The target was a TraR/DksA family transcriptional regulator from Gammaproteobacteria.

Target sequence: MLSDKQVKHYYQKLMTLKQELQDDIELAQDSAKTVELDQTSTGRVSRGDALQQQAMAKAGLERDQKRFIKVIKALSRISDDDYGWCLRCDEPISEKRLEIMPEAEFCIDCEAKKETQQS

Starting nanobody, numbered sequentially along the chain: DVQLVESGGGLVQPGGSLRLSCAASGFTFSDYSHGWFRQAPGKEREFIGGIFPLAGPTYYAVSVKGRFTISRDNSKNTLYLQMNSLRPEDTAVYYCAAGESLRIRLEEHYDYWGQGTLVTVSS

Co-folded model of the target and the binder:
Amino acid sequence: MLSDKQVKHYYQKLMTLKQELQDDIELAQDSAKTVELDQTSTGRVSRGDALQQQAMAKAGLERDQKRFIKVIKALSRISDDDYGWCLRCDEPISEKRLEIMPEAEFCIDCEAKKETQQS
Amino acid sequence: DVQLVESGGGLVQPGGSLRLSCAASGFTFSDYSHGWFRQAPGKEREFIGGIFPLAGPTYYAVSVKGRFTISRDNSKNTLYLQMNSLRPEDTAVYYCAAGESLRIRLEEHYDYWGQGTLVTVSS
Repeated sequence: MLSDKQVKHYYQKLMTLKQELQDDIELAQDSAKTVELDQTSTGRVSRGDALQQQAMAKAGLERDQKRFIKVIKALSRISDDDYGWCLRCDEPISEKRLEIMPEAEFCIDCEAKKETQQS
Repeated sequence: DVQLVESGGGLVQPGGSLRLSCAASGFTFSDYSHGWFRQAPGKEREFIGGIFPLAGPTYYAVSVKGRFTISRDNSKNTLYLQMNSLRPEDTAVYYCAAGESLRIRLEEHYDYWGQGTLVTVSS
């Protein structure tokens, strides 16, 4: 069970990460718009290269948005006094894991089971 | 001295709106969690919503989510509760609270309380 001091530590990490993701999402949205407007290339960037760059920017944006959602959900769990528990097995998520990934939803074991899919 | 003073309570018709204010003094307003609670006659005090420290998010009880909005003005050390689509069951004394704990739904984790302001929703 995490102490109030530990929860405050992870809250600060989550708020920093939230701000970084918000900034990255805004930048990615502006970059996608700029690439769309700058389609008159005759040099190093062809139309095909521009479309590939736009697709990569869109994929990056989607990854950041998904991570942002996990951050918001983690903050909600703090408000509910439910932070630090695996959503699958209800066991504590290790402090070592939360230090690296404060938005983590699953413990190491449940995350490992998800990655080792077997028929 | 730490002080929280609610204002803006009154009588309003069902479906109406009301904005409550909570003026805070005696502490660093942005460093604290803040909550709104209410107590209807004969009932236990209930959490209706709260806000984390700094530029943190807001959270709401299911009974008021979508109808109530919490905001803060750090320059005025004031917490606000905008109440829309009011119903007779929203009739209660409304309290603001402040505390250092991030477990904002539990009244025992708040250190300071206002005296309350009465909101009556009635024809």

Every structure and binding outcome described here was predicted by computation, and none came from an experiment.

## Round 1: F52Y

F52Y, in the binder's CDR2, gave lower predicted affinity than the starting design, which served as the reference. The mutation added a hydroxyl to an aromatic ring. Neither design could be placed reliably on the target, so contacts could not explain the difference.

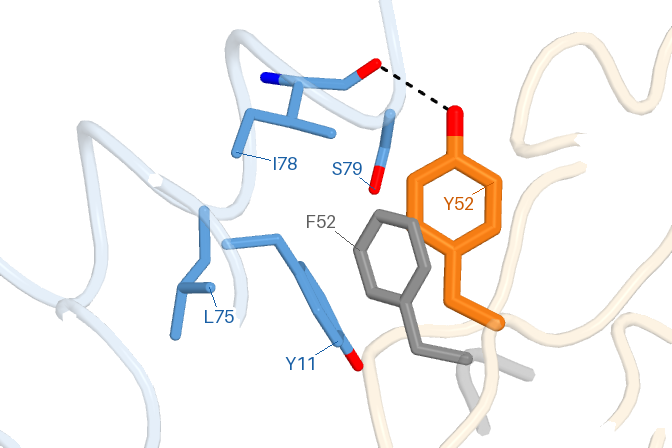
F52Y is shown with the old side chain in gray, the new one in orange, and target Tyr11, Leu75, Ile78 and Ser79 in blue. Throughout, dashed lines are the polar contacts of just the one model drawn; the discussion ignores those that don't recur across predictions.

## Round 2: L102R/I104N

Predicted affinity was lower with L102R/I104N, and the pair was dropped. Two hydrophobic CDR3 side chains became a charged one and a polar one. The binding mode remained uncertain, and the effects of the two mutations could not be separated.

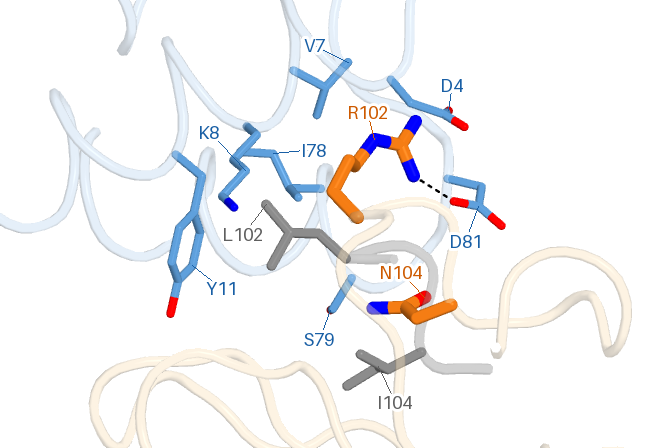
L102R/I104N is shown with target residues including Val7, Lys8, Tyr11 and Ser79.

## Round 3: R103L

R103L lowered predicted affinity relative to the reference. It exchanged a positive charge in CDR3 for a branched hydrocarbon, but there was no dependable model of the complex to show why that mattered.

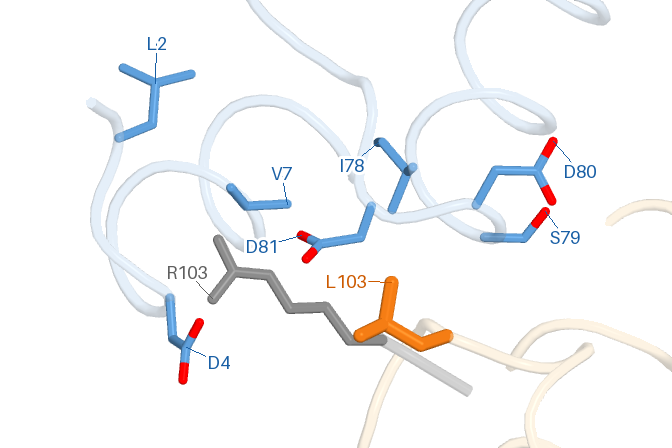
R103L appears with target residues including Leu2, Asp4, Asp80 and Asp81.

## Round 4: R105Y

With R105Y, predicted affinity came out lower, so the reference stood. A different CDR3 arginine lost its charge, this time to an aromatic ring. The binder's placement was too uncertain to assign a partner to either side chain.

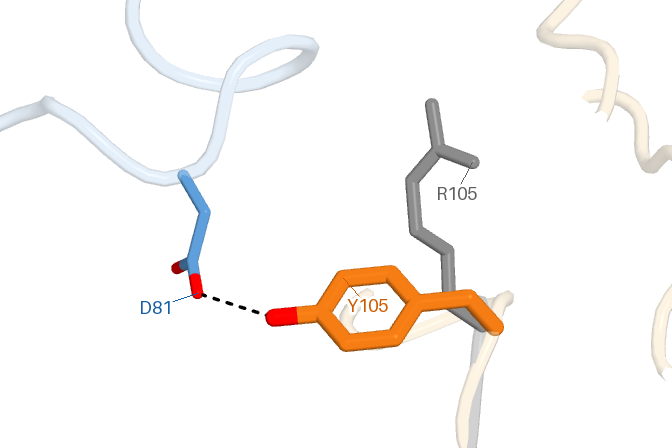
R105Y is shown with target Asp81, with the old binder laid onto the new pose.

## Round 5: R103G

The R103G variant had lower predicted affinity than the reference. Glycine removed the side chain entirely and would be expected to loosen CDR3, although without a trustworthy pose the cause stayed unknown.

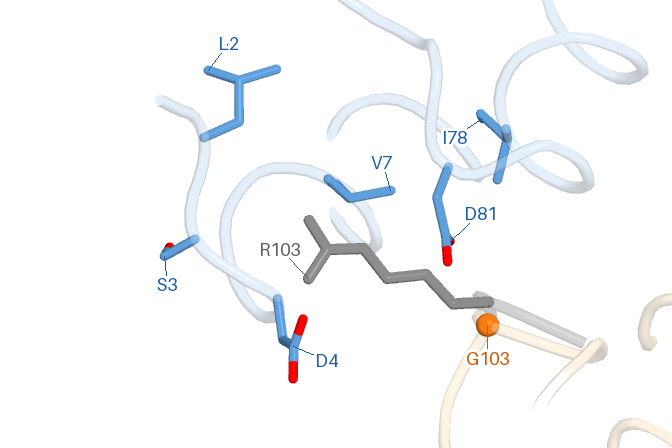
R103G is drawn with target residues including Leu2, Ser3, Asp4 and Asp81.

## Round 6: R103Y

R103Y led to lower predicted affinity and was set aside. Tyrosine put a bulky, uncharged ring at this CDR3 position. Like leucine and glycine, it left the binder without a well-defined position on the target.

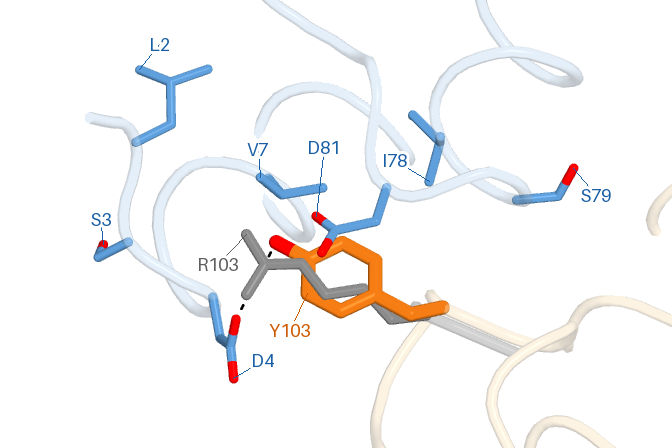
R103Y is shown with target residues including Leu2, Asp4, Val7 and Asp81.

## Round 7: F52V

Predicted affinity fell below that of the reference with F52V. The CDR2 ring gave way to a small, branched hydrophobic side chain, and the modelled complex was again too doubtful to interpret.

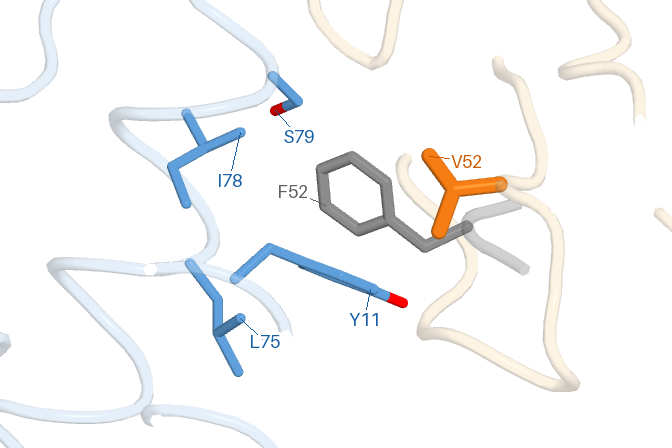
F52V appears with target Tyr11, Leu75, Ile78 and Ser79.

## Round 8: F52P

F52P lowered predicted affinity, leaving the starting design as the reference. Proline restricts the backbone, and here it sat directly before the binder's Pro53. No reliable contacts were available to connect that restriction to the result.

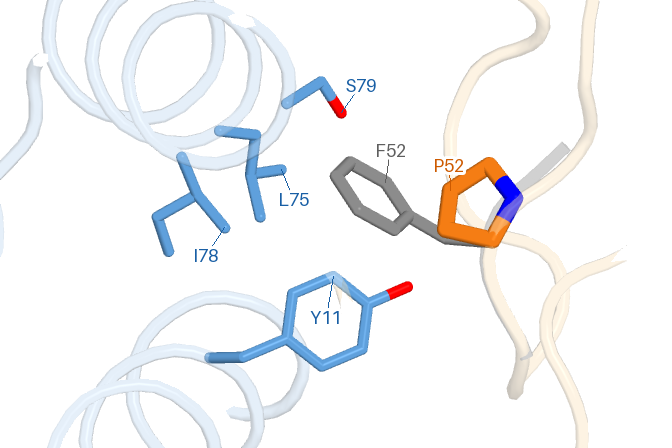
F52P is drawn with target Tyr11, Leu75, Ile78 and Ser79.

## Round 9: L106R

L106R gave higher predicted affinity, and the variant became the reference. The binder now had a pose from which contacts could be read, yet its new Arg106, in CDR3, made no consistent contact with the target. A positive charge may have suited the acidic surface around target Asp80 and Asp81 better than leucine did, but no direct interaction accounted for the gain.

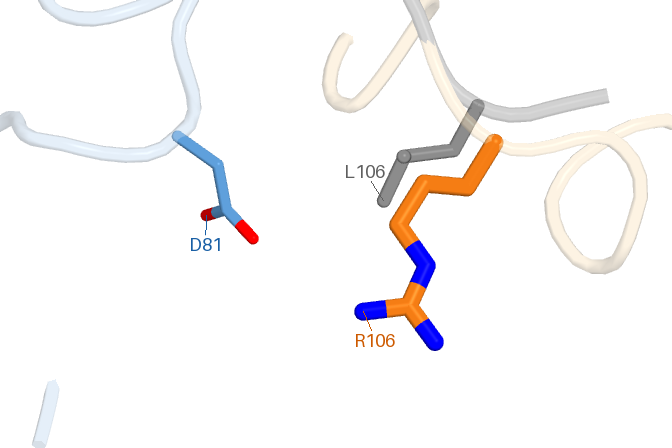
L106R is shown with target Asp81.

## Round 10: R103A

Predicted affinity was far higher with R103A, which was carried forward alongside L106R. The binder's Arg103 had formed salt bridges with target Asp4 and Asp81, rested against Asp81 and hydrogen-bonded to the backbone of target Leu2. Alanine kept only the packing on Asp81, and binder Arg105 also lost a salt bridge to target Asp80.

In exchange, binder Ile104 and Arg105 both gained backbone-to-backbone hydrogen bonds with target Ser79, and Pro57 in CDR2 came to rest on target Met15. The small side chain plausibly let CDR3 settle into a main-chain pairing worth more than the lost salt bridges. Leucine and tyrosine may have been too bulky for this and glycine too flexible, though those were tried without L106R and were not directly comparable.

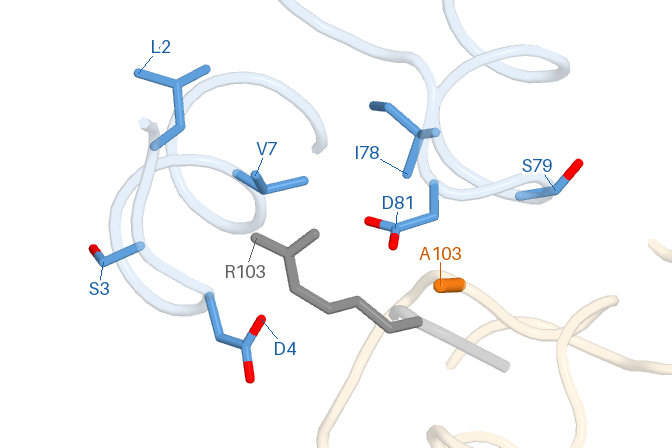
R103A appears with target residues including Leu2, Asp4, Ser79 and Asp81.

## Round 11: H109R

H109R raised predicted affinity and joined the reference. His109, late in CDR3, had hydrogen-bonded to target Asp81 and packed against it. Arginine preserved the packing and formed salt bridges with both target Asp4 and Asp81, the pair that binder Arg103 had once engaged. Its length and positive charge probably let the loop recover those interactions from a position that could better accommodate a large side chain.

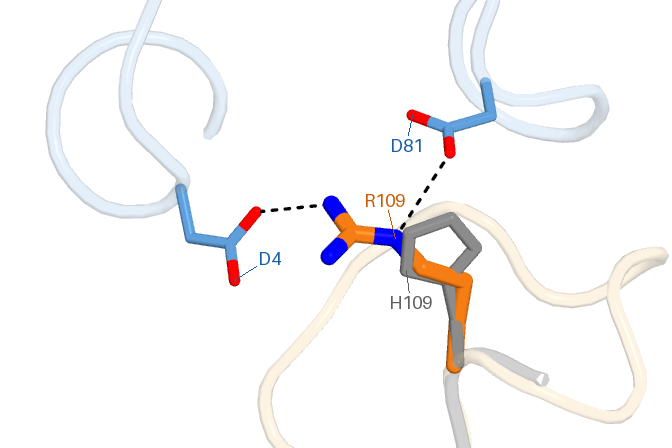
H109R is drawn with target Asp4 and Asp81.

## Round 12: G56L

With G56L, predicted affinity was lower, and glycine was retained. Gly56 in CDR2 had only grazed target Tyr11 and Met15. Leucine brushed Tyr11 alone, so its extra hydrophobic surface brought no real packing. A salt bridge that binder Arg106 made with target Asp80 in the reference also disappeared. The loop may have needed glycine's small size or backbone freedom, with the disturbance reaching as far as CDR3.

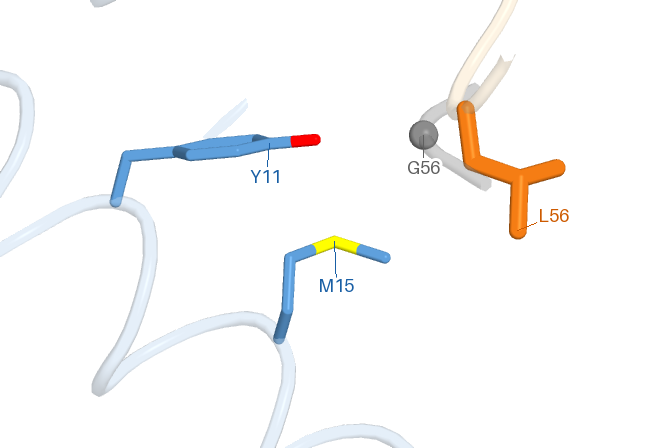
G56L is shown with target Tyr11 and Met15.

## Round 13: F52M/I104V

The double mutation F52M/I104V had higher predicted affinity, and both changes entered the reference. Met52 in CDR2 lay against target Tyr11, Ile78 and Ser79, as phenylalanine had. Val104 in CDR3 kept isoleucine's packing and backbone hydrogen bond with target Ser79. Binder Arg105 lost a separate hydrogen bond to Ser79 while retaining its main-chain pairing.

These contacts did not explain the improvement. A flexible methionine and a smaller valine might have fitted the same surface more comfortably, but neither mutation was tried alone, so neither could take the credit.

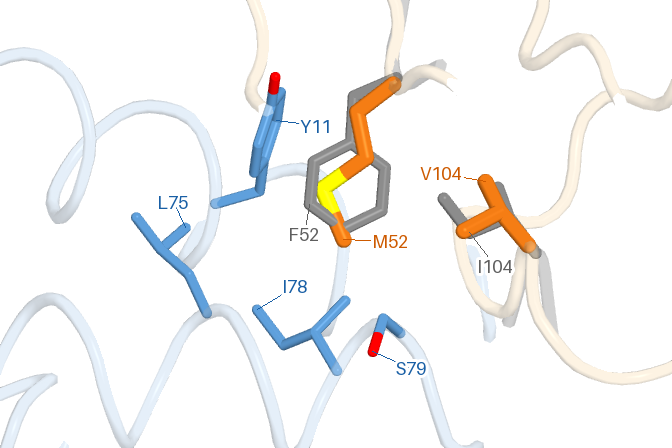
F52M/I104V appears with target Tyr11, Leu75, Ile78 and Ser79.

## Round 14: V104L

V104L resulted in lower predicted affinity and was not kept. Leucine maintained both the backbone hydrogen bond and the packing with target Ser79. The losses came further along CDR3, where Arg106 no longer packed against target Asp80, nor Arg109 against target Asp81. Valine and isoleucine both branch at the beta carbon, which favors an extended backbone, so leucine may have supported the loop's shape less well.

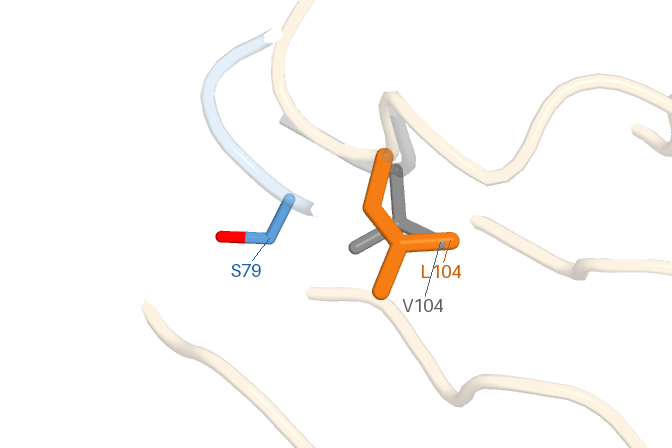
V104L is drawn with target Ser79.

## Round 15: L102E/R105L

Predicted affinity was far lower for L102E/R105L, and the reference was unchanged. Binder Leu102 had nestled among target Val7, Lys8, Tyr11 and Ile78. Binder Arg105 had paired with the backbone of target Ser79 and lain against Ser79 and Asp80. After the two CDR3 mutations, the binder could no longer be positioned with confidence.

Placing a carboxylate in a largely hydrophobic patch was probably costly, and removing a positive charge beside target Asp80 may have added to the penalty. The share due to each mutation was unknown.

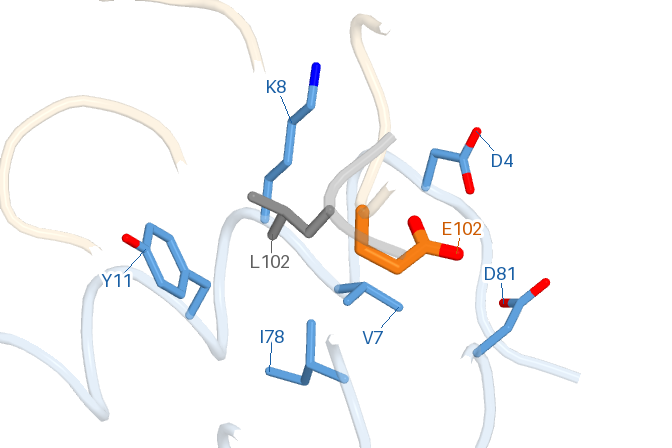
L102E is shown on the earlier design's pose, with target residues including Val7, Lys8, Tyr11 and Ile78.

## Round 16: M52W/V104I

M52W/V104I lowered predicted affinity, and neither mutation was adopted. Trp52 in CDR2 kept methionine's contacts with target Tyr11, Ile78 and Ser79 and also reached Leu75. Ile104 in CDR3 engaged target Ser79 just as valine had. Binder Arg105 regained its additional hydrogen bond to Ser79, but binder Leu102 lost its packing on target Val7.

The large indole may have nudged CDR3 away from its best fit, although the isoleucine could also have contributed. Touching more of the target from position 52 was not enough to improve the design.

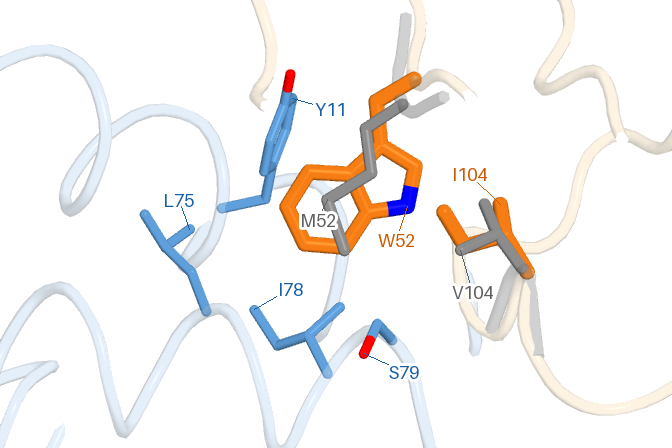
M52W/V104I appears with target Tyr11, Leu75, Ile78 and Ser79.

## Round 17: M52R

M52R gave far lower predicted affinity than the reference. The binder's Arg52 still lay against target Tyr11, Ile78 and Ser79 and added a hydrogen bond to the backbone of Leu75. Binder Arg105 also gained a hydrogen bond to target Ser79.

The losses, however, spread across both loops. Binder Pro53 lost its backbone hydrogen bond to target Tyr11, binder Leu102 came off target Val7, and binder Arg109 stopped packing against target Asp81. A long, charged side chain probably suited this mostly nonpolar patch poorly and shifted the surrounding interface.

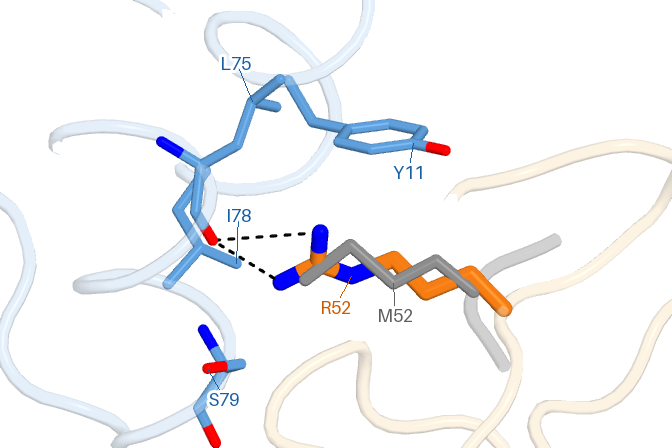
M52R is drawn with target Tyr11, Leu75, Ile78 and Ser79.

## The final design

The best design was the reference established in round 13, which carried F52M/R103A/I104V/L106R/H109R. Its predicted affinity was far higher than that of the starting nanobody, and its interface was modelled with confidence.

Final sequence: DVQLVESGGGLVQPGGSLRLSCAASGFTFSDYSHGWFRQAPGKEREFIGGIMPLAGPTYYAVSVKGRFTISRDNSKNTLYLQMNSLRPEDTAVYYCAAGESLAVRREERYDYWGQGTLVTVSS

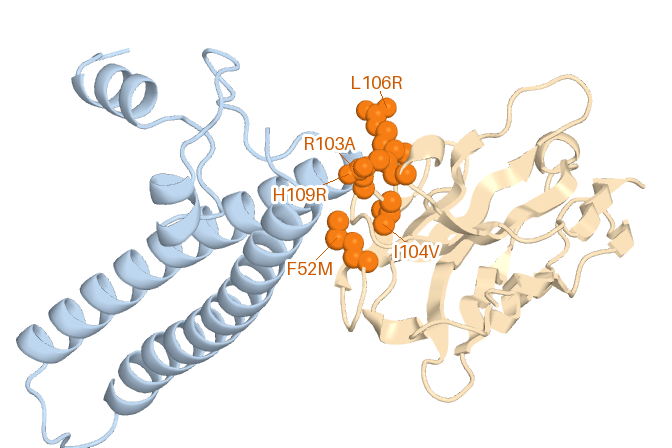
The whole final complex is shown with the target in pale blue, the binder in pale orange, and the side chains that differ from the start as orange spheres.

## What the predictions favored

The predictions favored a binder that covered a mostly helical site with CDR2 and CDR3, using medium-sized hydrophobic side chains around target Tyr11 and Ile78. Binder Met52 and Leu102 both packed there, with Leu102 extending to target Val7 and Lys8. Around them, binder Pro53 packed and hydrogen-bonded with target Tyr11, and binder Pro57 rested on target Met15. Binder Tyr59 hydrogen-bonded to the backbone of target Leu75, while binder Glu100 formed a salt bridge with target Lys8.

At target Ser79, the models favored main-chain pairing through binder positions 104 and 105, best supported by a small alanine at 103 and a beta-branched residue at 104. The target's acidic surface was matched by binder arginines, with Arg105 and Arg106 against target Asp80 and Arg109 bridging target Asp4 and Asp81.

The binder changes to avoid, by these predictions, were arginine at 52 and leucine at 56 or 104. Tryptophan at 52 and charged residues at 102 also fared worse, though only tested as parts of double mutations, and both variants that replaced Arg105 had lower predicted affinity. An added contact was not favored when it came at the expense of packing elsewhere in the two loops.